# Side-chain changes in a minibinder against arsenate reductase YffB

The target, YffB, is a small bacterial protein of the arsenate reductase family. Its binding site spans helices and loops, and mixes arginines and lysines with small polar side chains and exposed backbone.

Target sequence: MKKVMTTIYGIKNCDTIKKCKKWLEANNLTFTYHDYRTDGIDKEMVTTFVKQLGWENVLNKRGTTYRQLTDEQKASLNEETAIELLLEMPAMIKRPVLIHNNEYHLGFKPAQYETLFDI

Starting binder sequence: SRKARLRGQLRAYEAEMARLAVKIAKLEVRFNKATRPVEREVAGGAADPERFRAAVREFNVARDYLMDAEMQFYSTLDDYPETLAEYNQ

Predicted complex (target, then binder):
């Protein structure tokens, strides 16, 4: 049988992560959960997310924390500065990040996961 | 039918956005309340390190939940026009 590797990344204080974990468990899917604050976050990890998904997709620009950035911080955003910002503020990484069969995905929607996991 | 299924999905999105809007409003109150103790500790030079760490911890928790609810709201909002367009075909 082919081994399936599934990891979800996020932050524990998050209803979306709780829902994602429950969905995977309810469907008897094996997965690893990586919590940025308890399990760590480093530049290699964030760089990989950004390269696979695109920094503009990974960075949450549509919320309170982004609005509180200075005009200089917003004007200076690019791939490199986004990586540094996400390392400092993991909460700004859209969550979950899913790695499934070496493919990267953002967010949790049951219908999307049904397609990804062939359910 | 296809139209009935899509109409049900649109109503579910509308209900979810309404629910999230209420949740976001409550979480904004929690977040704003959590900001004040952090500001007080900074202004006072963080003389009690444990009190400062506790204030920062609550601020981070409040921010985490608010950003999660905001993310969910905008994800649902982004899906709505696509489903509406399909329904109107």
């Amino acid at each position: 049988m082919k081994k399936v590797m599934t990891t979800i990344y996020g932050i524990k204080n998050c209803d979306t992560i709780k829902k994602c974990k429950k969905w995977l468990e309810a469907n008897n899917l094996t997965f690893t959960y990586h919590d940025y604050r308890t399990d760590g976050i480093d530049k290699e990890m964030v760089t990989t997310f950004v390269k696979q998904l695109g920094w503009e997709n990974v960075l949450n620009k549509r919320g309170t924390t982004y609005r509180q950035l200075t005009d200089e911080q917003k004007a200076s955003l690019n791939e490199e500065t986004a990586i540094e910002l996400l390392l400092e503020m993991p909460a700004m990484i859209k969550r979950p990040v899913l790695i499934h069969n070496n493919e990267y995905h953002l967010g949790f929607k049951p219908a999307q996961y049904e397609t990804l996991f062939d359910i | 039918s296809r139209k009935a299924r899509l109409r049900g999905q649109l109503r579910a999105y509308e209900a979810e956005m309404a629910r999230l809007a209420v949740k976001i409003a409550k979480l904004e109150v929690r977040f704003n309340k959590a900001t004040r103790p952090v500001e007080r500790e900074v202004a006072g030079g963080a003389a009690d390190p444990e009190r400062f760490r506790a204030a920062v911890r609550e601020f981070n928790v409040a921010r985490d939940y608010l950003m999660d609810a905001e993310m969910q709201f905008y994800s649902t909002l982004d899906d709505y026009p696509e489903t509406l367009a399909e329904y109107n075909q």

The 89-residue binder lay with its second helix across target residues 11–19, 60–68 and 91–95, with target Arg37 and Lys109 toward either end. All structures and binding outcomes here were computed, and none was measured. Each variant was made from the best design so far, called the parent.

## 1. E70R

When it came to E70R, predicted binding got far worse. Binder Glu70 had rested against target Gly63 and hydrogen-bonded to the backbone and side chain of Thr64. The variant could not be placed reliably, but arginine probably failed to replace this hydrogen-bond acceptor and brought positive charge to a basic surface.

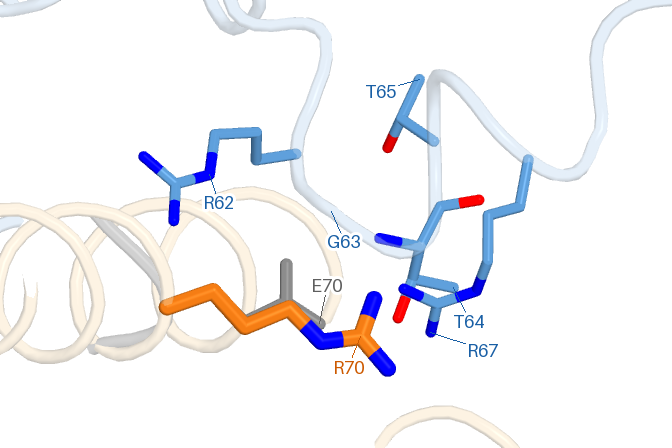
E70R overlaid on the parent's pose near target Gly63, Thr64 and Arg67, with the old side chain gray, the new one orange and target residues blue. The close-ups each come from a single predicted structure, whose polar contacts are dashed; the text follows the consensus of the predictions, so the two can differ.

## 2. R19W, M67F, D68K and M71Q

The R19W/M67F/D68K/M71Q mutant was expected to bind far less avidly than the parent, and gave no dependable complex. Binder Asp68 had hydrogen-bonded to the backbone of target Asp15 and Thr16, a role lysine is ill suited to. The mutations also replaced two packed methionines and an arginine near target Lys19, so the cause was not isolated.

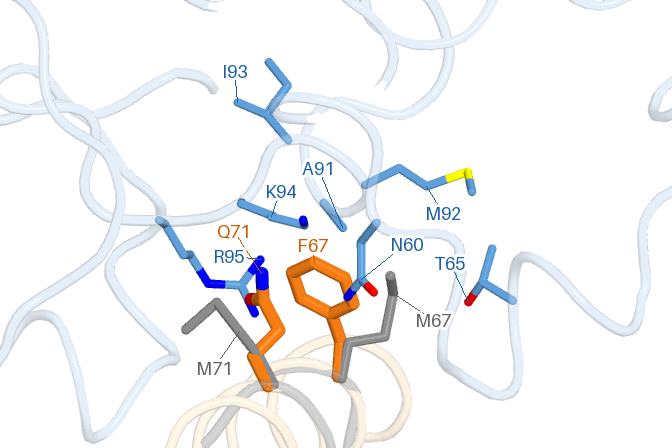
M67F and M71Q overlaid on the parent's pose near target Thr65, Ala91 and Arg95.

## 3. Y65N, L66Y, D68Y and D79N

Modeling suggested that Y65N, L66Y, D68Y and D79N together greatly loosened binding, though the variant's placement was uncertain. Plausible costs included the hydrogen bonds of binder Asp68 and the salt bridge from Asp79 to target Lys109.

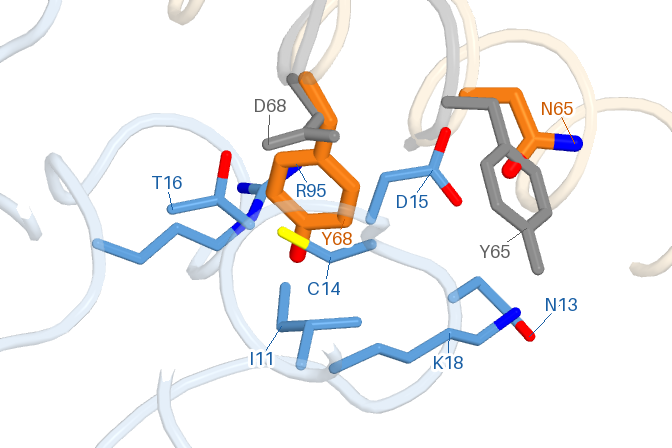
D68Y and Y65N overlaid on the parent's pose near target Asn13, Cys14 and Thr16.

## 4. M71Y, Q72Y and Y74A

With M71Y, Q72Y and Y74A made, recognition of the target was predicted to deteriorate sharply. Binder Met71 had packed against target Thr16, Lys94 and Arg95, Gln72 had hydrogen-bonded to target Lys19, and Tyr74 had lain against target Arg62. Two new rings may have crowded the interface while alanine left a gap, but no reliable complex was available to check this.

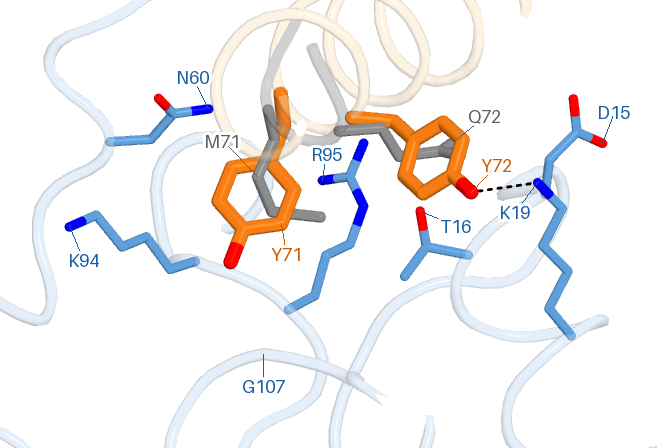
M71Y and Q72Y near target Thr16, Lys19 and Arg95.

## 5. F31L, R63Q, M67I and Q72R

As for F31L, R63Q, M67I and Q72R, predicted binding got better, and this variant became the parent. Binder Gln63 removed a positive charge beside target Arg37. Ile67 kept methionine's packing on target Thr65 and Ala91 but not on Asn60 and Met92, while binder Leu31 gave up steady contact with target Thr64 and Gln68. The new Arg72 paired with target Asp15 but sat near Lys19. Relief of repulsion at position 63 may have helped, although no mutation could be credited alone.

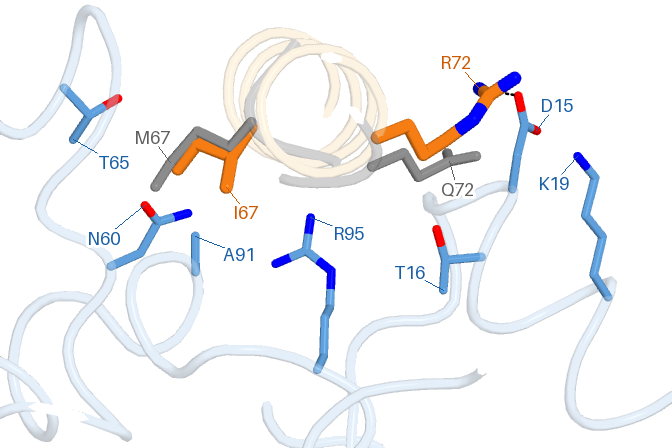
M67I and Q72R near target Asp15, Lys19, Thr65 and Ala91.

## 6. Y65F

The Y65F mutant was expected to bind about as well as the parent, and was not kept. The ring still packed against target Asn13, so the lost hydrogen bond from its hydroxyl to target Lys18 apparently mattered little.

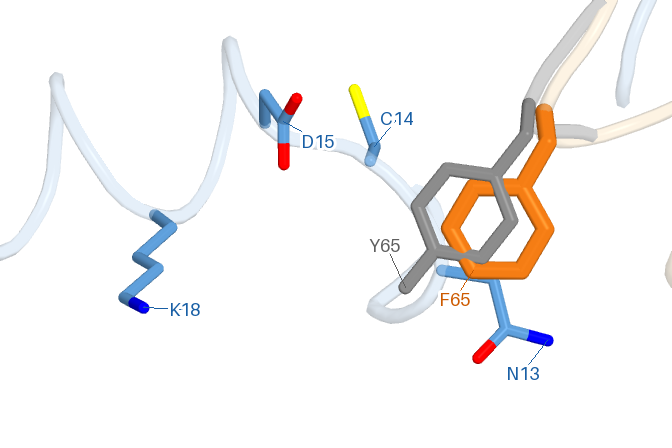
Y65F near target Asn13 and Lys18.

## 7. R72Q

The modeled complex suggested that R72Q tightened binding, and it was carried forward. The restored glutamine gave up the salt bridge to target Asp15 but replaced a like-charge encounter with target Lys19 by a hydrogen bond. Arginine had probably cost more than it earned, implying that variant 5 improved despite it.

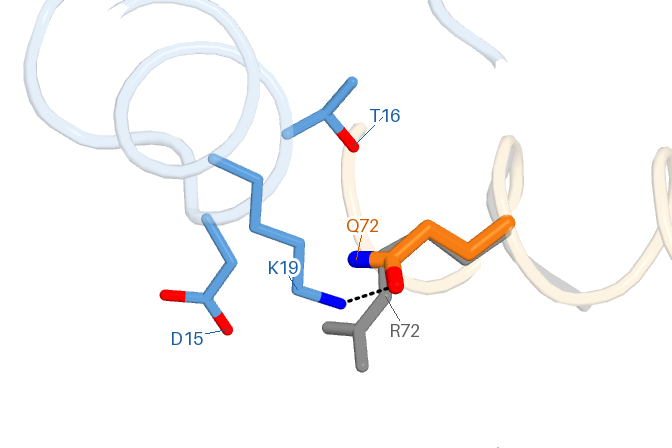
R72Q near target Asp15, Thr16 and Lys19.

## 8. D64E, I67T, M71T and D79Y

Once D64E, I67T, M71T and D79Y were made, predicted recognition deteriorated greatly, with no trustworthy placement. Binder Asp64 had formed a salt bridge with target Arg37, whose geometry a longer acid might disturb. The threonines also offered less nonpolar surface, and tyrosine could not replace the ion pair with target Lys109.

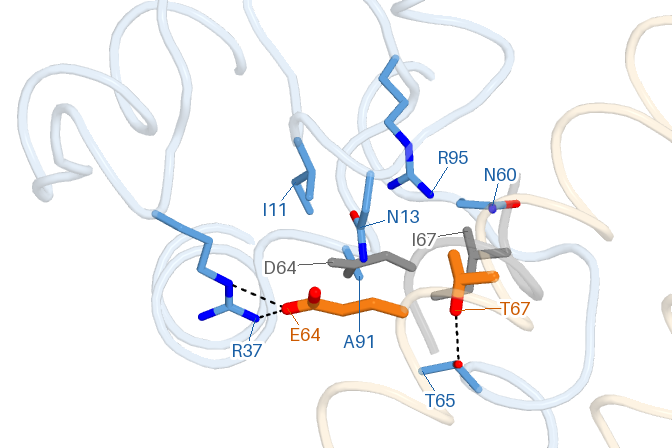
D64E and I67T near target Arg37, Thr65 and Ala91.

## 9. N60W, Q63E and I67S

When it came to N60W, Q63E and I67S, computed binding got better, and all three entered the parent. Binder Gln63 had only grazed the target, whereas Glu63 formed a salt bridge with target Arg37, hydrogen-bonded to Thr65 and packed against Ala91. Binder Ser67 traded isoleucine's packing for a hydrogen bond to target Arg95, and Trp60 leaned on target Arg37 as asparagine had.

Elsewhere, binder Glu70 gained a salt bridge to target Arg67, while binder Glu28 lost a hydrogen bond to target Thr64. Better pairing with the target's arginines plausibly explained the joint gain.

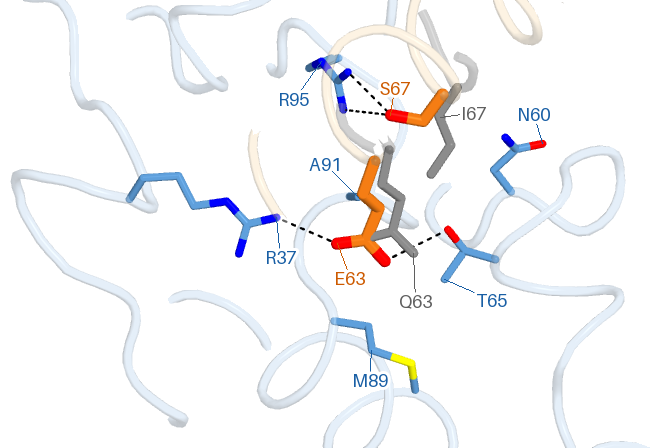
Q63E and I67S near target Arg37, Thr65, Ala91 and Arg95.

## 10. D64W

The D64W mutant was predicted to bind far less avidly than the parent. Tryptophan packed against target Ile11, Tyr36, Pro90, Ala91 and Arg95, but the salt bridges from binder positions 63 and 64 to target Arg37 both disappeared. The added packing apparently could not repay that loss.

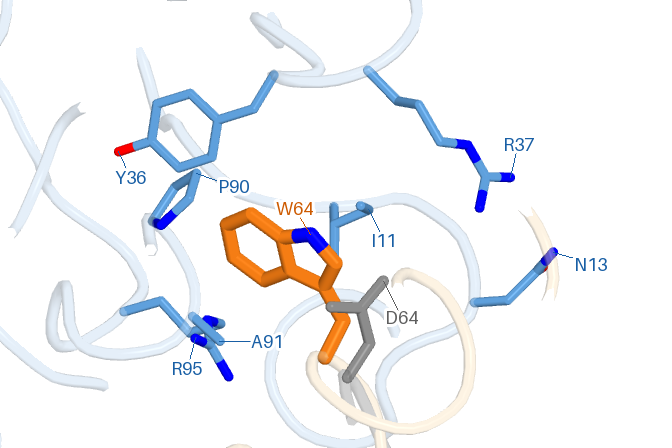
D64W near target Ile11, Tyr36, Arg37 and Pro90.

## 11. W60N, Y65T, S67Y and Y74D

The modeled complex suggested that W60N, Y65T, S67Y and Y74D greatly loosened binding. Binder Thr65 lost the ring's contact with target Asn13, and binder Glu63 and Leu66 lost contacts with target Thr65 and Thr64, respectively. Yet the new Tyr67 packed against target Gly63, Ala91 and Met92, and binder Asp74 paired with target Arg62. Bulk at 67 may have displaced its neighbors, but these mixed changes did not clearly explain the drop.

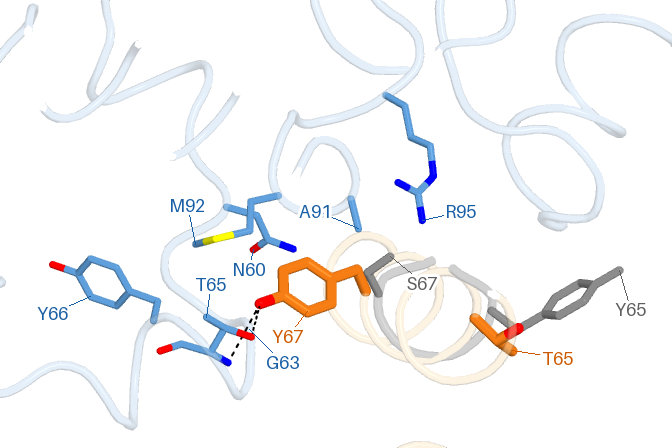
S67Y and Y65T with target Gly63, Thr65, Ala91 and Met92.

## 12. E70L

With E70L made, recognition was expected to deteriorate severely. Leucine still touched target Gly63 but could neither hydrogen-bond to Thr64 nor pair with Arg67. Binder Glu63 and Ser67 also lost their links to target arginines. Together with E70R, this pointed to a need for the carboxylate.

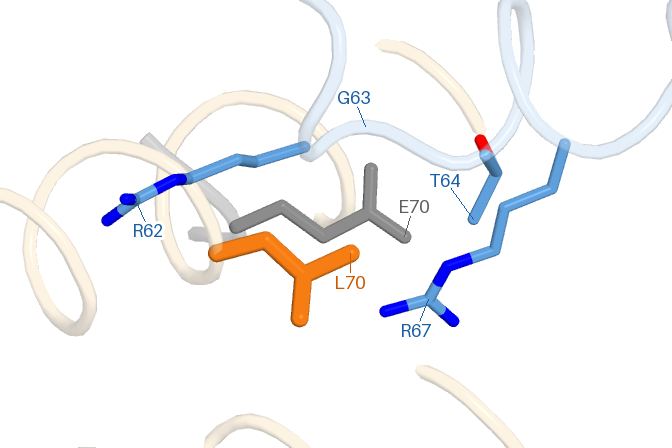
E70L near target Gly63, Thr64 and Arg67.

## 13. E63Q, Y65F and M71E

In the case of E63Q, Y65F and M71E, predicted binding got worse. Binder Gln63 lost the salt bridge to target Arg37 and the hydrogen bond to Thr65. Binder Glu71 exchanged methionine's packing on target Asn60, Lys94 and Arg95 for a hydrogen bond to the Arg95 backbone. Phe65 only brushed target Asn13, but Y65F had been neutral in an earlier parent, making the other two mutations likelier causes.

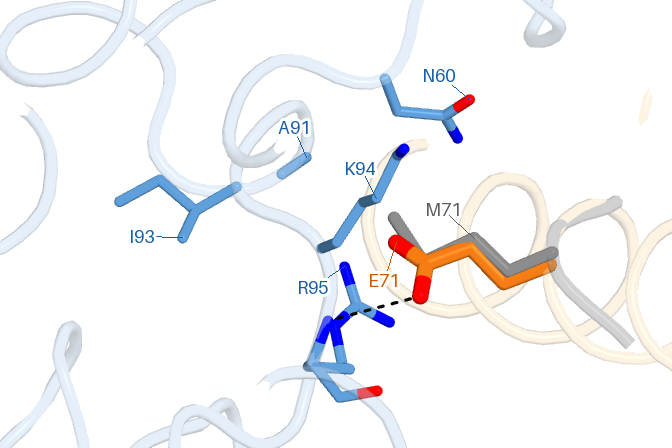
M71E near target Asn60, Lys94 and Arg95.

## 14. L31F, D68P, D78T and D79N

The L31F/D68P/D78T/D79N mutant was expected to bind far less avidly than the parent, and its position on the target was unresolved. Proline removed the hydrogen-bonding carboxylate of binder Asp68 and may have distorted the helix. The acids that had paired with target Arg62 and Lys109 were gone too.

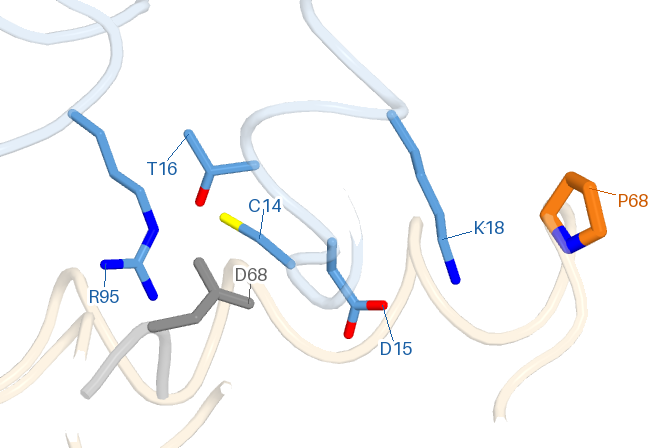
D68P overlaid on the parent's pose near target Cys14, Asp15 and Thr16.

## 15. G44R, S67F and Y87F

The modeled complex suggested that G44R, S67F and Y87F made binding much looser. Binder positions 44 and 87 had no lasting target contact before or after, which cast suspicion on Phe67. It packed broadly against target Asn60, Gly63, Thr65, Ala91 and Met92 but lacked serine's hydrogen bond to target Arg95. Binder Glu70 and Met71 each lost some packing, consistent with crowding.

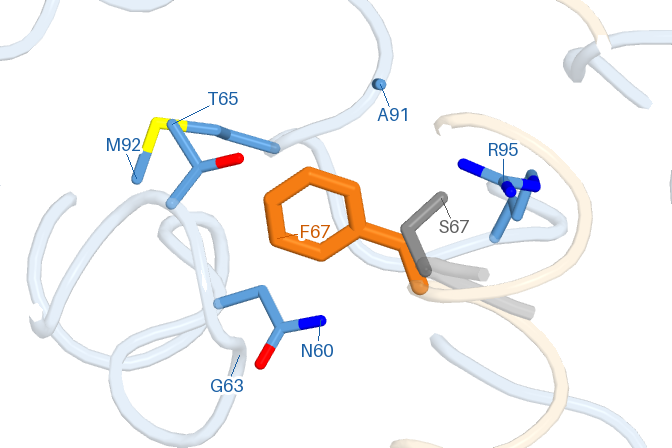
S67F near target Asn60, Thr65, Met92 and Arg95.

## 16. K23H

With K23H made, recognition was predicted to continue essentially unaltered, and the parent was retained. Histidine lost the salt bridge from the binder's first helix to target Asp15, suggesting that this pair contributed little.

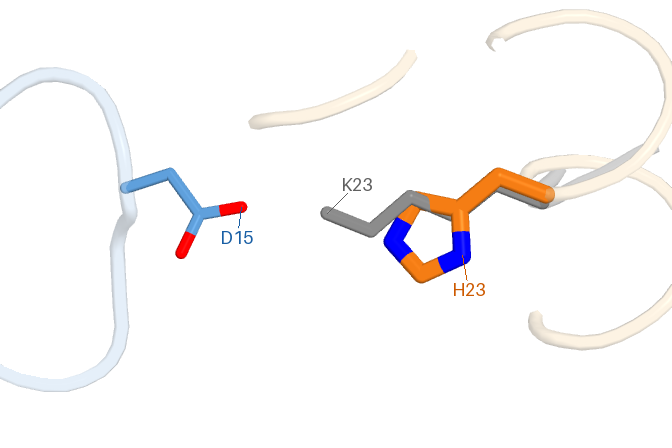
K23H with target Asp15.

## 17. D64N, L66Q and Q72S

As for D64N, L66Q and Q72S, computed binding got far worse. Binder Asn64 kept its packing on target Ile11 and its backbone hydrogen bond to target Arg95, but lost the Arg37 salt bridge. Binder Gln66 replaced packing on target Thr64 with a hydrogen bond, while position 72, already marginal in this parent, remained so. The missing charge echoed D64W, although L66Q may have shared the cost.

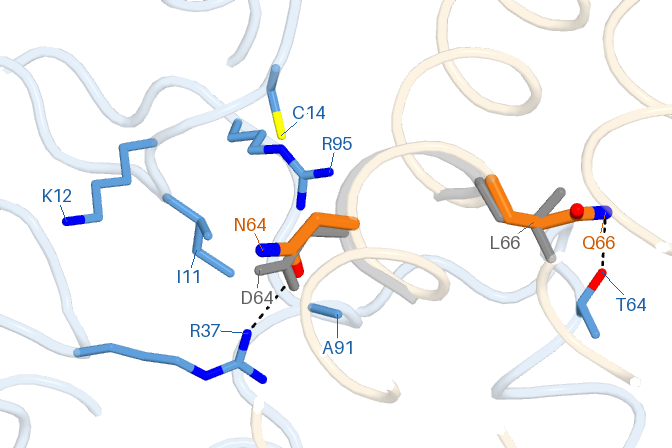
D64N and L66Q near target Ile11, Arg37 and Thr64.

## What the target wants from a binder

The best design was variant 9, which carried F31L, N60W, R63E and M67S relative to the start and was predicted to bind far better than it.

Final binder sequence: SRKARLRGQLRAYEAEMARLAVKIAKLEVRLNKATRPVEREVAGGAADPERFRAAVREFWVAEDYLSDAEMQFYSTLDDYPETLAEYNQ

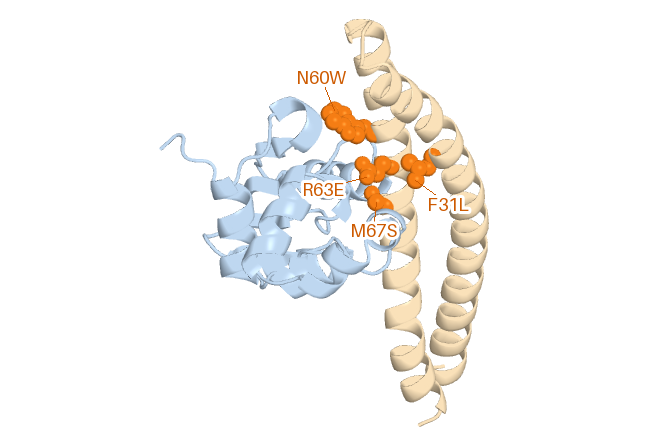
The final complex, with the target pale blue, the binder pale orange and side chains that differ from the start as orange spheres.

The predictions favored an acidic face on the binder's second helix. Single mutations gave the clearest support to Glu70, facing target Thr64 and Arg67, and to Asp64, facing target Arg37. Combined mutations were consistent with a preference for Glu63 beside that same arginine, Asp68 against the backbone of target Asp15 and Thr16, and Asp78 and Asp79 opposite target Arg62 and Lys109.

Among these acids, the favored binder placed a small polar serine at 67, a neutral glutamine at 72, and packing side chains in Trp60, Leu66, Met71 and Tyr74. Either tyrosine or phenylalanine served at 65, and the Lys23 salt bridge appeared dispensable. The predictions argued against removing the acids, placing positive charge at 70 or 72 and probably at 63 or 68, and seeking extra packing with an aromatic ring at 64 or, less certainly, 67.